User: What surface does this nanobody cover on its target, the Methylophaga lonarensis protein annotated as propeptide PepSY and peptidase M4?

The target sequence is MAMPGTLALADIDHRAARELRLSGKILPLERIIEVVREVKTGIIIETELEFEKGRYIYEVEILDDDGLVWEIELDAATAEILKIELDD

The starting nanobody is QVKLQESGGGLVQPGESLTLSCAVSVRISSFYQTGWYRQAPGKQREMVASIILATLINYLDSVKGRFTVSRDNTKNTVKLQMNSLKPEDTAIYYCNAKEISNGELNNYWGQGTQVTVSS

Computed backbone of the complex, before any changes:
């Protein structure tokens, strides 16, 4: 028996992400990355899609040229930048 | 210093149109986001329309199909064409521009222009 949480989370996340994109509730990750690259230079090392306080949020971690890691949060529906901060 | 100056507000009848304009004192292309917010008495300020990286345009659901936002990099202006105005569109409209500088998100606002739709 597969662990329901692990497999179900992966299936729900994949299906949920597809449904959100098809319904127009979120932008494709590629559009989010376009915004991020225009406002912060560096290497994107992680991206996550989360649901927080009634909205979908893309969280993007960027390693800059000075070796610092930054976290940028964007509204997944609009690409509006909500927060930028140093990730300690 | 960054300055945003709105113009074009006024008193109109339902169904009429207005064009708001926002003059920006620096190169408008330096902002990753520009747009318009509004605030009616007793309500929270809300986003009406935004342009992100000159290609992503977002609208408040209640104004979709009636309002059109645009920006002119040559004239350093952001405009909001408001058609089919309704009494619920009555508010102070604020021009907004956002940039990231030195790892900080900087948010600039104009002083606002009143739009009143009677009846």
């Amino acid at each position: 028996m597969a662990m329901p949480g692990t497999l179900a989370l992966a299936d729900i996340d994949h299906r949920a992400a597809r449904e959100l994109r098809l319904s127009g509730k979120i932008l494709p990750l590629e559009r989010i990355i376009e915004v991020v690259r225009e406002v912060k230079t560096g290497i994107i090392i992680e991206t996550e899609l989360e649901f927080e306080k009634g909205r979908y949020i893309y969280e993007v971690e960027i390693l800059d040229d000075d070796g610092l890691v930054w976290e940028i949060e964007l509204d997944a529906a609009t690409a509006e930048i909500l927060k930028i901060e140093l990730d300690d | 210093q960054v300055k945003l100056q709105e113009s074009g507000g006024g008193l109109v009848q339902p169904g009429e149109s207005l064009t708001l304009s926002c003059a920006v004192s620096v190169r408008i292309s330096s902002f990753y986001q520009t747009g318009w917010y509004r605030q009616a008495p007793g309500k929270q300020r809300e986003m009406v329309a935004s342009i992100i990286l000159a290609t992503l345009i977002n609208y408040l659901d209640s104004v979709k199909g009636r309002f059109t936002v645009s920006r002119d990099n040559t004239k350093n202006t952001v405009k909001l064409q408001m058609n089919s105005l309704k009494p619920e569109d009555t508010a102070i409209y604020y021009c907004n521009a956002k940039e990231i500088s030195n790892g900080e998100l900087n948010n600039y606002w104009g002083q606002g222009t009143q739009v009143t739709v009677s009846s």

Model: It covers one face of a helix and a neighboring loop, where hydrophobic side chains lie among charged ones. All structures and effects of mutations here are inferred by computation, not measured. Numbering runs sequentially along each chain, without an antibody scheme.

User: The nanobody's Leu105, in CDR3, grazes the target's Ile81 and Ile84. How does leucine 105 to tyrosine change affinity?

Model: It probably lowers it sharply. No reliable binding arrangement emerges, perhaps because the ring is too bulky here. The starting sequence remains the working design.

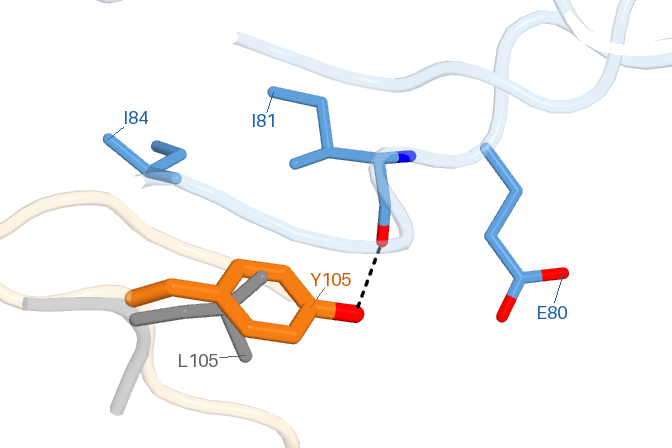
Leucine 105 to tyrosine near target Glu80, Ile81 and Ile84, with the old side chain gray, the new orange and the target blue. Throughout, dashed lines are the polar contacts of just the one model drawn; the text counts only contacts that most of the models share.

User: In CDR2, Asn58 rests on the target's Thr78 and hydrogen-bonds to its backbone. How would you classify the effect of asparagine 58 to leucine?

Model: Predicted binding is greatly decreased, and the complex becomes uncertain. This spot may prefer a small polar side chain, so Asn58 stays.

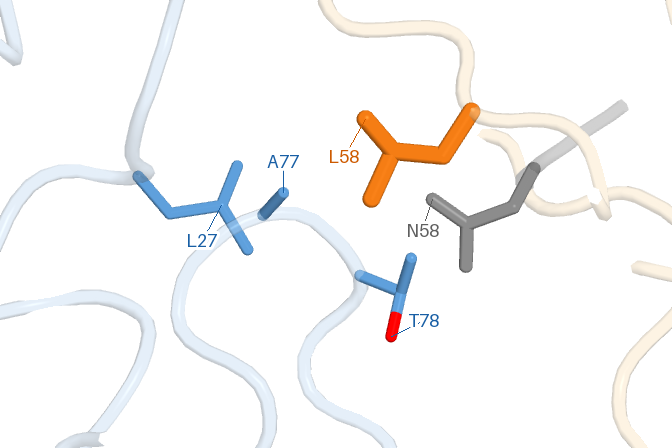
Asparagine 58 to leucine near target Leu27, Ala77 and Thr78.

User: Nearby Leu56 lies against the target's Arg31. Would leucine 56 to tryptophan, with asparagine 58 to glutamine beside Thr78, make a stronger or weaker binder?

Model: Much weaker, by prediction, with no dependable placement. Both side chains grow and may crowd the interface, though their effects cannot be separated.

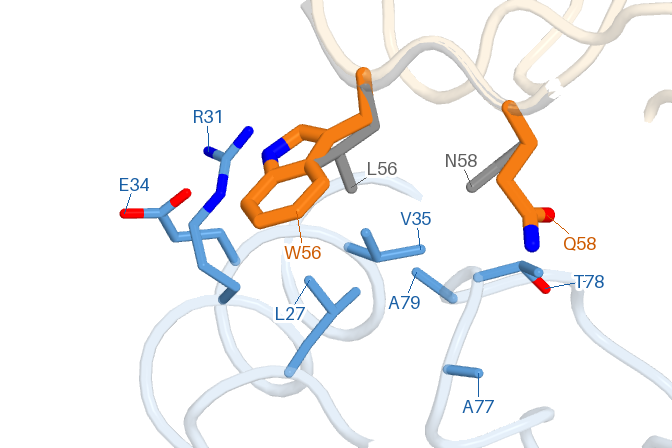
Leucine 56 to tryptophan and asparagine 58 to glutamine, overlaid on the earlier pose near target Arg31 and Thr78.

User: Evaluate leucine 105 to isoleucine, at that light contact with the target's Ile81 and Ile84.

Model: There is no discernible effect on predicted affinity. Ile105 settles against the target's Ile81, Leu82 and Lys83, apparently an even trade between similar side chains. The working design keeps leucine.

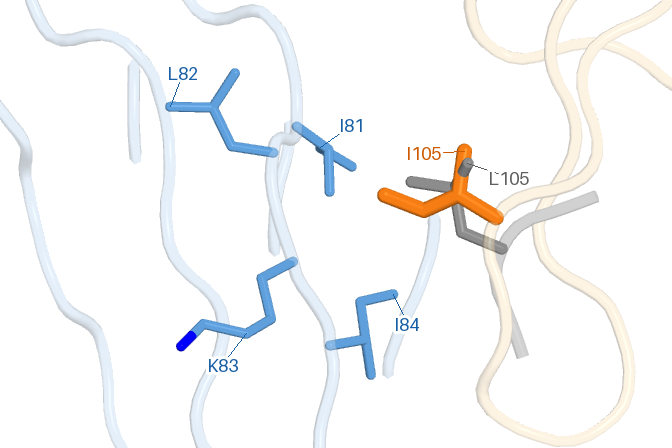
Leucine 105 to isoleucine near target Ile81, Leu82, Lys83 and Ile84.

User: CDR2's Leu53 contacts Val35 and Glu38 on the target helix. What does leucine 53 to methionine do alongside asparagine 58 to glycine, opposite Thr78?

Model: The pair probably lowers affinity steeply, leaving no credible complex. Methionine is more flexible and glycine removes a side chain, so either could loosen the fit.

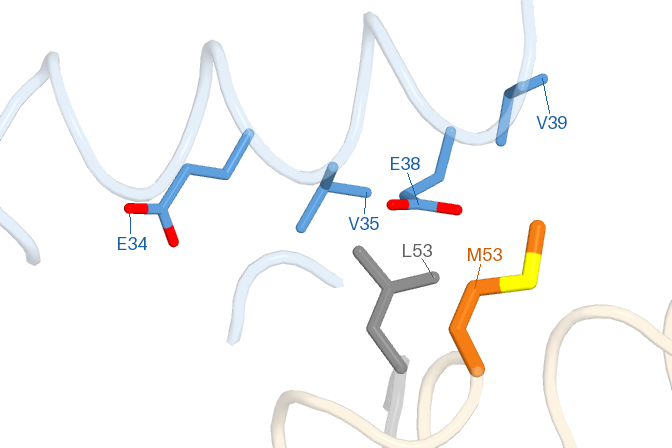
Leucine 53 to methionine near target Glu34, Val35, Glu38 and Val39.

User: Ser30, in CDR1, has no consistent contact with the target. How would you classify serine 30 to arginine?

Model: Predicted binding is essentially unchanged. Arginine finds no lasting partner either, which likely explains the indifference. Serine stays.

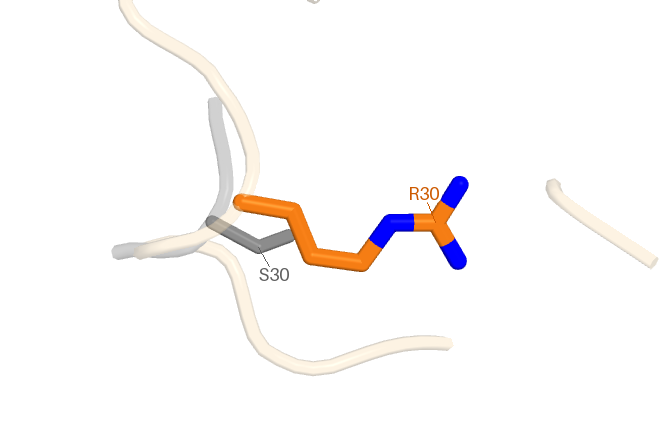
Serine 30 to arginine, with no target residue close enough to draw.

User: CDR2's Thr55 hydrogen-bonds to the target's Arg31. Is the binder stronger or weaker with threonine 55 to tyrosine?

Model: Neither; it is predicted to be comparable. Tyr55 bonds to the target's Glu34 instead, seemingly swapping one polar contact for another. The mutation is not adopted.

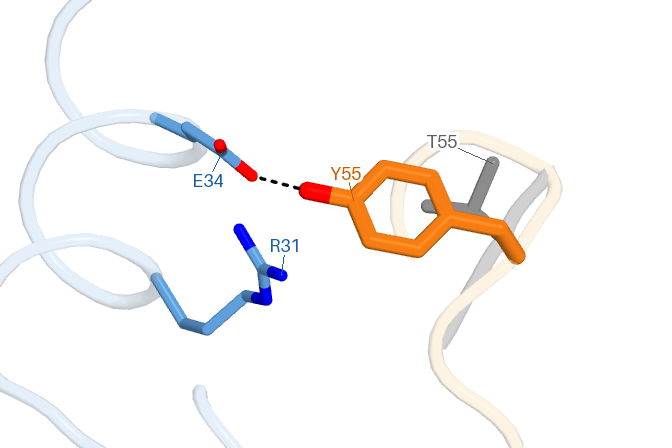
Threonine 55 to tyrosine near target Arg31 and Glu34.

User: CDR2's Ile52 sits on the target's Val35, Ala79 and Glu80. Evaluate isoleucine 52 to aspartate, with leucine 105 to isoleucine beside the target's Ile81 and Ile84.

Model: Computed affinity falls drastically, and the nanobody has no clear placement. Ile105 alone is neutral, which implicates aspartate. It probably buries a charge against hydrophobic groups and near another acid.

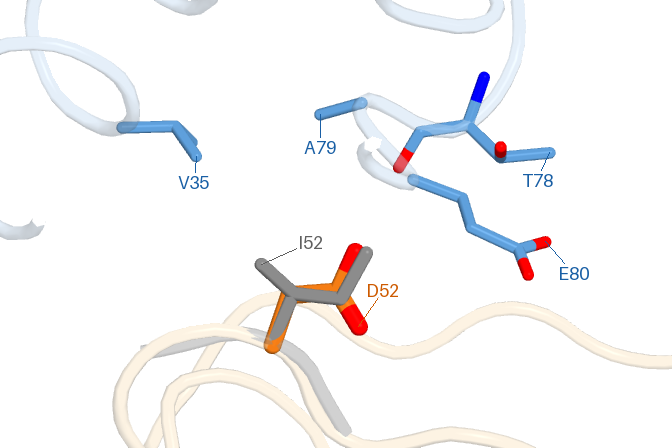
Isoleucine 52 to aspartate, overlaid on the earlier pose near target Val35, Ala79 and Glu80.

User: Leu56 meets the target's Arg31, while CDR3's Glu104 brushes its Ile84. How does leucine 56 to tryptophan with glutamate 104 to valine change affinity?

Model: It probably lowers it greatly, with no trustworthy arrangement. Tryptophan's bulk is again suspect, but this design does not isolate it.

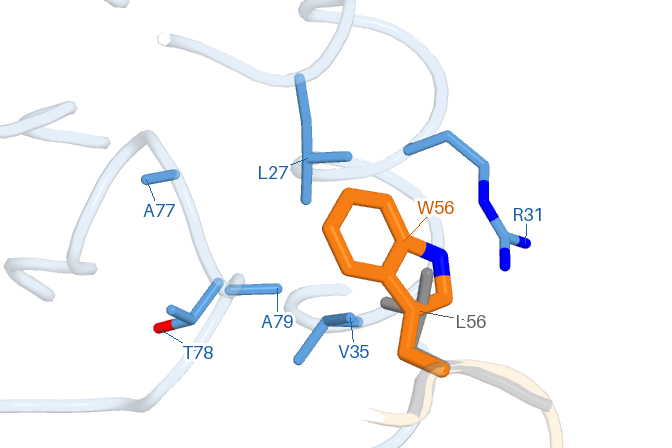
Leucine 56 to tryptophan, overlaid on the earlier pose near target Leu27, Arg31 and Val35.

User: CDR3's Ile100 nestles against the target's Val39, Ile81 and Ile84, and Thr55 bonds to its Arg31. Classify isoleucine 100 to tryptophan plus threonine 55 to glutamine.

Model: Expected binding is strongly decreased, and the complex is unresolved. Position 55 tolerates tyrosine, so crowding at 100 seems likelier, though unproven.

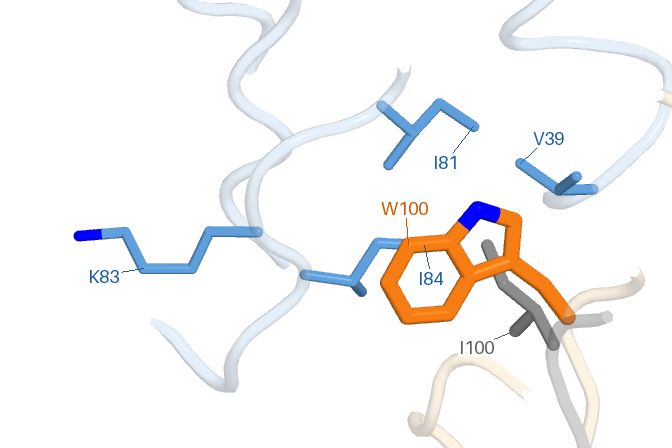
Isoleucine 100 to tryptophan near target Val39, Ile81 and Ile84.

User: Would leucine 53 to phenylalanine, against the target's Val35 and Glu38, strengthen or weaken binding together with leucine 105 to threonine, near its Ile81 and Ile84?

Model: The predicted binder is far weaker, with no convincing fit. The ring may sit poorly on the helix, or threonine may offer too little hydrophobic surface.

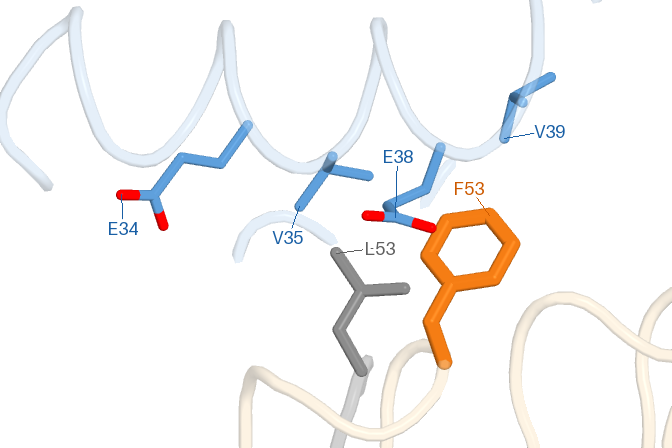
Leucine 53 to phenylalanine near target Glu34, Val35, Glu38 and Val39.

User: CDR3's Lys98 forms a salt bridge with the target's Glu80. Evaluate lysine 98 to glutamine, with leucine 56 to phenylalanine against the target's Arg31.

Model: Modelled affinity decreases sharply, and no arrangement is reliable. The lost charge or the added ring could be responsible. The working design is still the starting sequence.

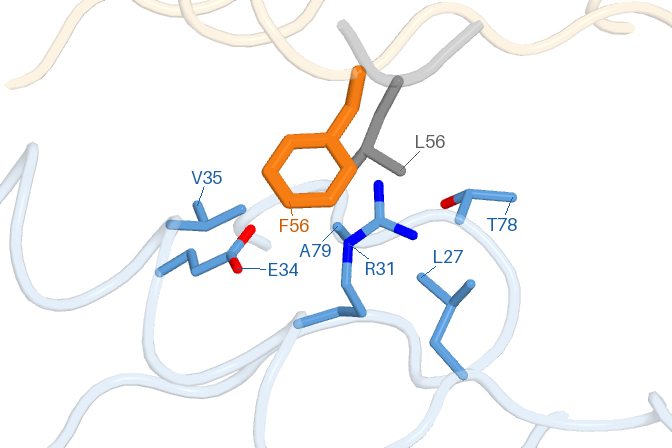
Leucine 56 to phenylalanine near target Leu27, Arg31 and Val35.

User: Ile100 contacts the target's Val39, Ile81 and Ile84, and Glu104 skims Ile84. How does isoleucine 100 to glycine with glutamate 104 to aspartate change affinity?

Model: It probably raises it, and this becomes the working design. Gly100 only grazes the target's Glu38 and Val39, and Asp104 has no stable contact. The gains lie elsewhere: the nanobody's Asn102 makes a backbone-to-backbone hydrogen bond with Val39 and another bond to Lys40, while its Tyr32 reaches Glu38. The smaller residues may let CDR3 settle at the helix's end, though neither earns separate credit.

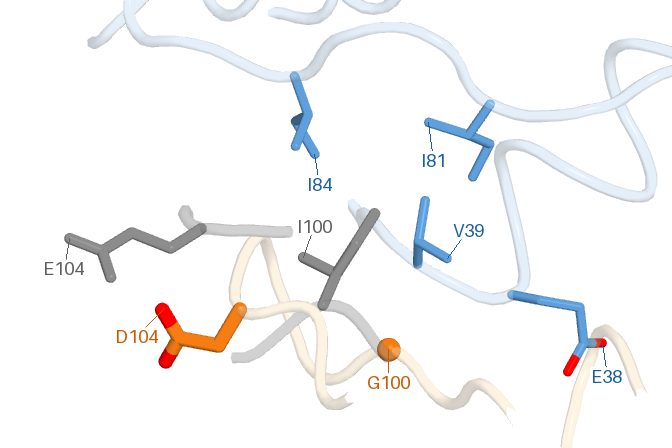
Isoleucine 100 to glycine and glutamate 104 to aspartate near target Glu38, Val39, Ile81 and Ile84.

User: CDR1's Gln33 now just brushes the target's Glu80, and Thr55 still bonds to its Arg31. Classify glutamine 33 to arginine plus threonine 55 to aspartate.

Model: Predicted binding is increased, and both mutations join the working design. Arg33 lies against Glu80 and forms a salt bridge with it, while Asp55 forms one with Arg31. Matching charges plausibly explains the pair's gain. The nanobody's Asn58 loses its bond to Thr78's backbone, so that bond appears dispensable here.

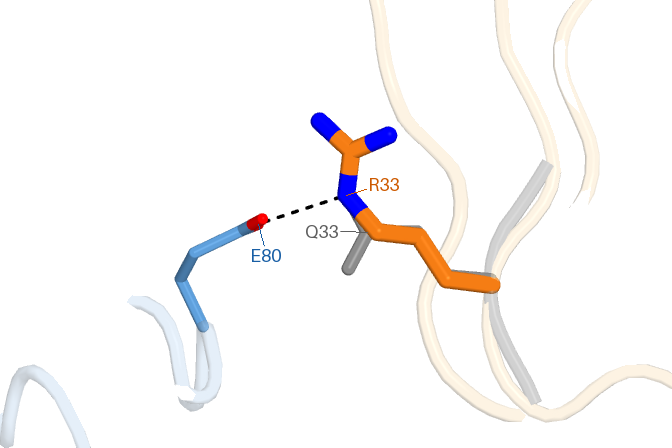
Glutamine 33 to arginine near target Glu80.

User: Leu56 now touches the target's Leu27 and Arg31, and Gly100 grazes its Glu38 and Val39. Would leucine 56 to tryptophan with glycine 100 to valine be stronger or weaker?

Model: Weaker, as predicted. Trp56 keeps both neighbors and Val100 meets Val39. The nanobody's Tyr32 and Arg33 gain bonds to the target backbone at Ile81 and Thr78, respectively. However, the Arg33–Glu80 salt bridge disappears, as do Tyr32's contact with Glu38 and Ile52's with Ala79. The added bulk may shift the interface, and neither mutation is kept.

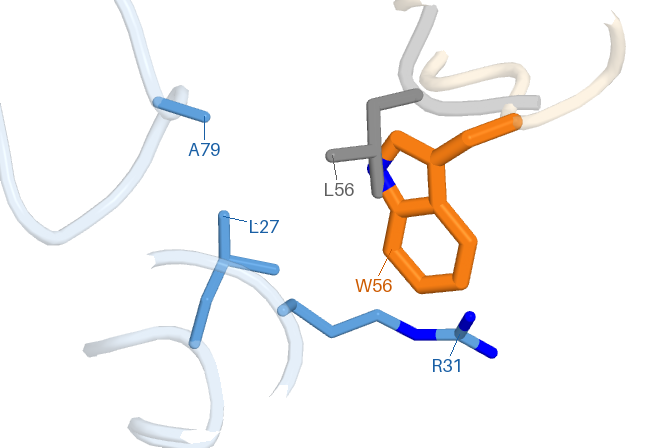
Leucine 56 to tryptophan near target Leu27, Arg31 and Ala79.

User: Evaluate leucine 56 to tryptophan alone, against the same Leu27 and Arg31.

Model: Predicted affinity decreases greatly, with no dependable complex. Tryptophan is therefore unfavorable by itself, probably through its size. The contacts do not explain why it fares less badly alongside Val100.

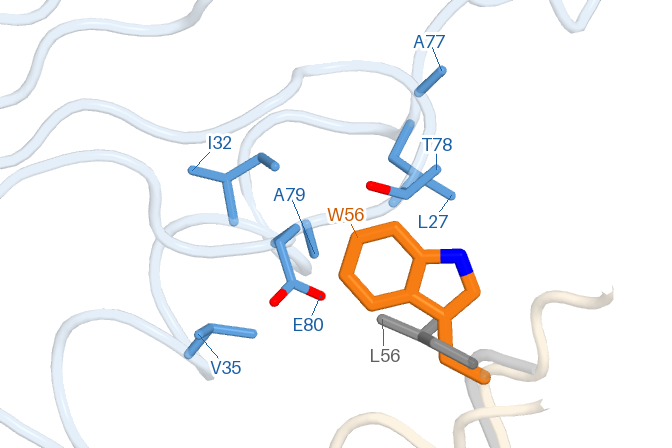
Leucine 56 to tryptophan, overlaid on the earlier pose near target Leu27, Val35 and Ala79.

User: Asn58 rests on the target's Thr78, and Asn102 bonds to its Val39 and Lys40. What does asparagine 58 to alanine with asparagine 102 to tyrosine do to affinity?

Model: It probably lowers it severely. Ala58 still touches Thr78, but Tyr102 trades both hydrogen bonds for contact with the target's Thr41. The nanobody's Tyr37 gains a bond to Glu80 and its Met47 meets Thr78, while the Arg33 salt bridge and some Tyr32 and Ile52 packing vanish. Losing the CDR3 anchor may reposition the binder, though alanine could contribute. Both asparagines stay.

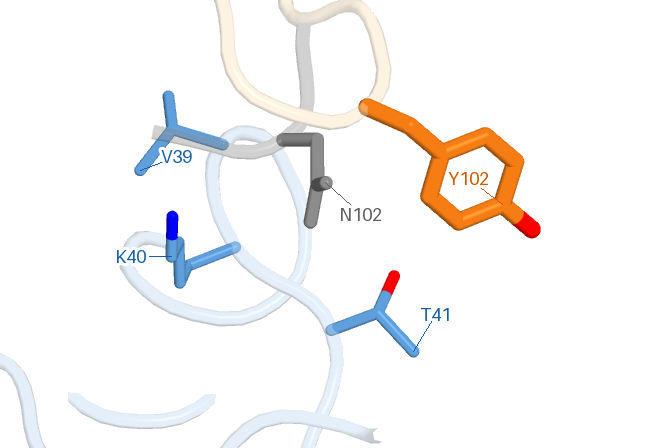
Asparagine 102 to tyrosine near target Val39, Lys40 and Thr41.

User: Leu105 now lies against the target's Val39 and Ile84. Classify leucine 105 to isoleucine in this setting.

Model: Predicted binding is increased, and the mutation is kept. Ile105 contacts the target's Ile81 and Ile84, and the nanobody's Asn102 adds a bond to Thr41's backbone. Since the same mutation is neutral in the starting sequence, its benefit probably depends on the intervening changes, perhaps those in CDR3.

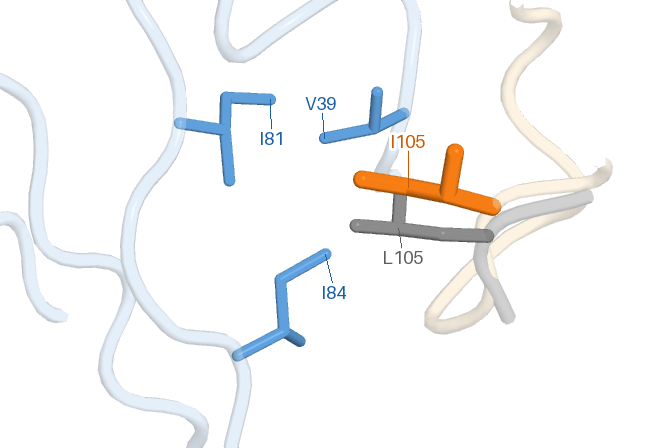
Leucine 105 to isoleucine near target Val39, Ile81 and Ile84.

User: Which design is best overall?

Model: The one carrying Arg33, Asp55, Gly100, Asp104 and Ile105, predicted with a confident interface to bind far better than the start.

Its sequence is QVKLQESGGGLVQPGESLTLSCAVSVRISSFYRTGWYRQAPGKQREMVASIILADLINYLDSVKGRFTVSRDNTKNTVKLQMNSLKPEDTAIYYCNAKEGSNGDINNYWGQGTQVTVSS

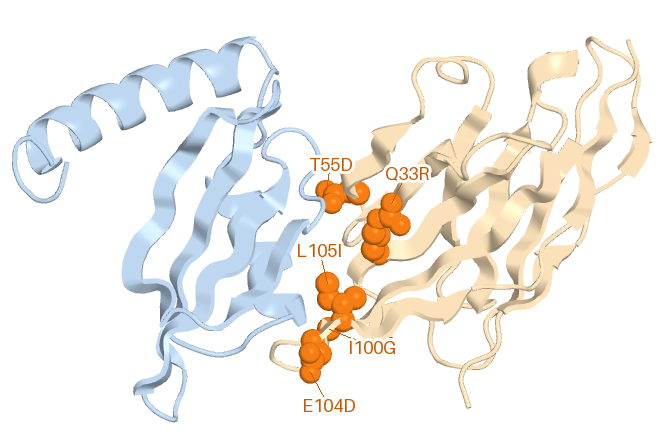
The final complex, with the target pale blue, the nanobody pale orange and the changed side chains as orange spheres.

User: What does this target want from a binder?

Model: The predictions favor a hydrophobic center with matched charges beside it. The nanobody's Tyr32, Ile52 and Leu53 together cover the target's Val35, Glu38, Val39, Ala79 and Ile81. Medium aliphatic side chains suit 56, against Leu27 and Arg31, and 105, against Ile81 and Ile84. A positive residue at 33 pairs with Glu80, a negative one at 55 pairs with Arg31, and asparagine suits 58 beside Thr78.

In CDR3, they favor Gly100 with Asp104, in a loop where Asn102 hydrogen-bonds to the target's Val39, Lys40 and Thr41, and Gly103 to Val39's backbone. They disfavor tryptophan at 56, tyrosine at 105, leucine at 58 and probably a negative charge at 52. Aromatic rings at 53, 100 and 102 also look risky, though that evidence comes only from paired mutations.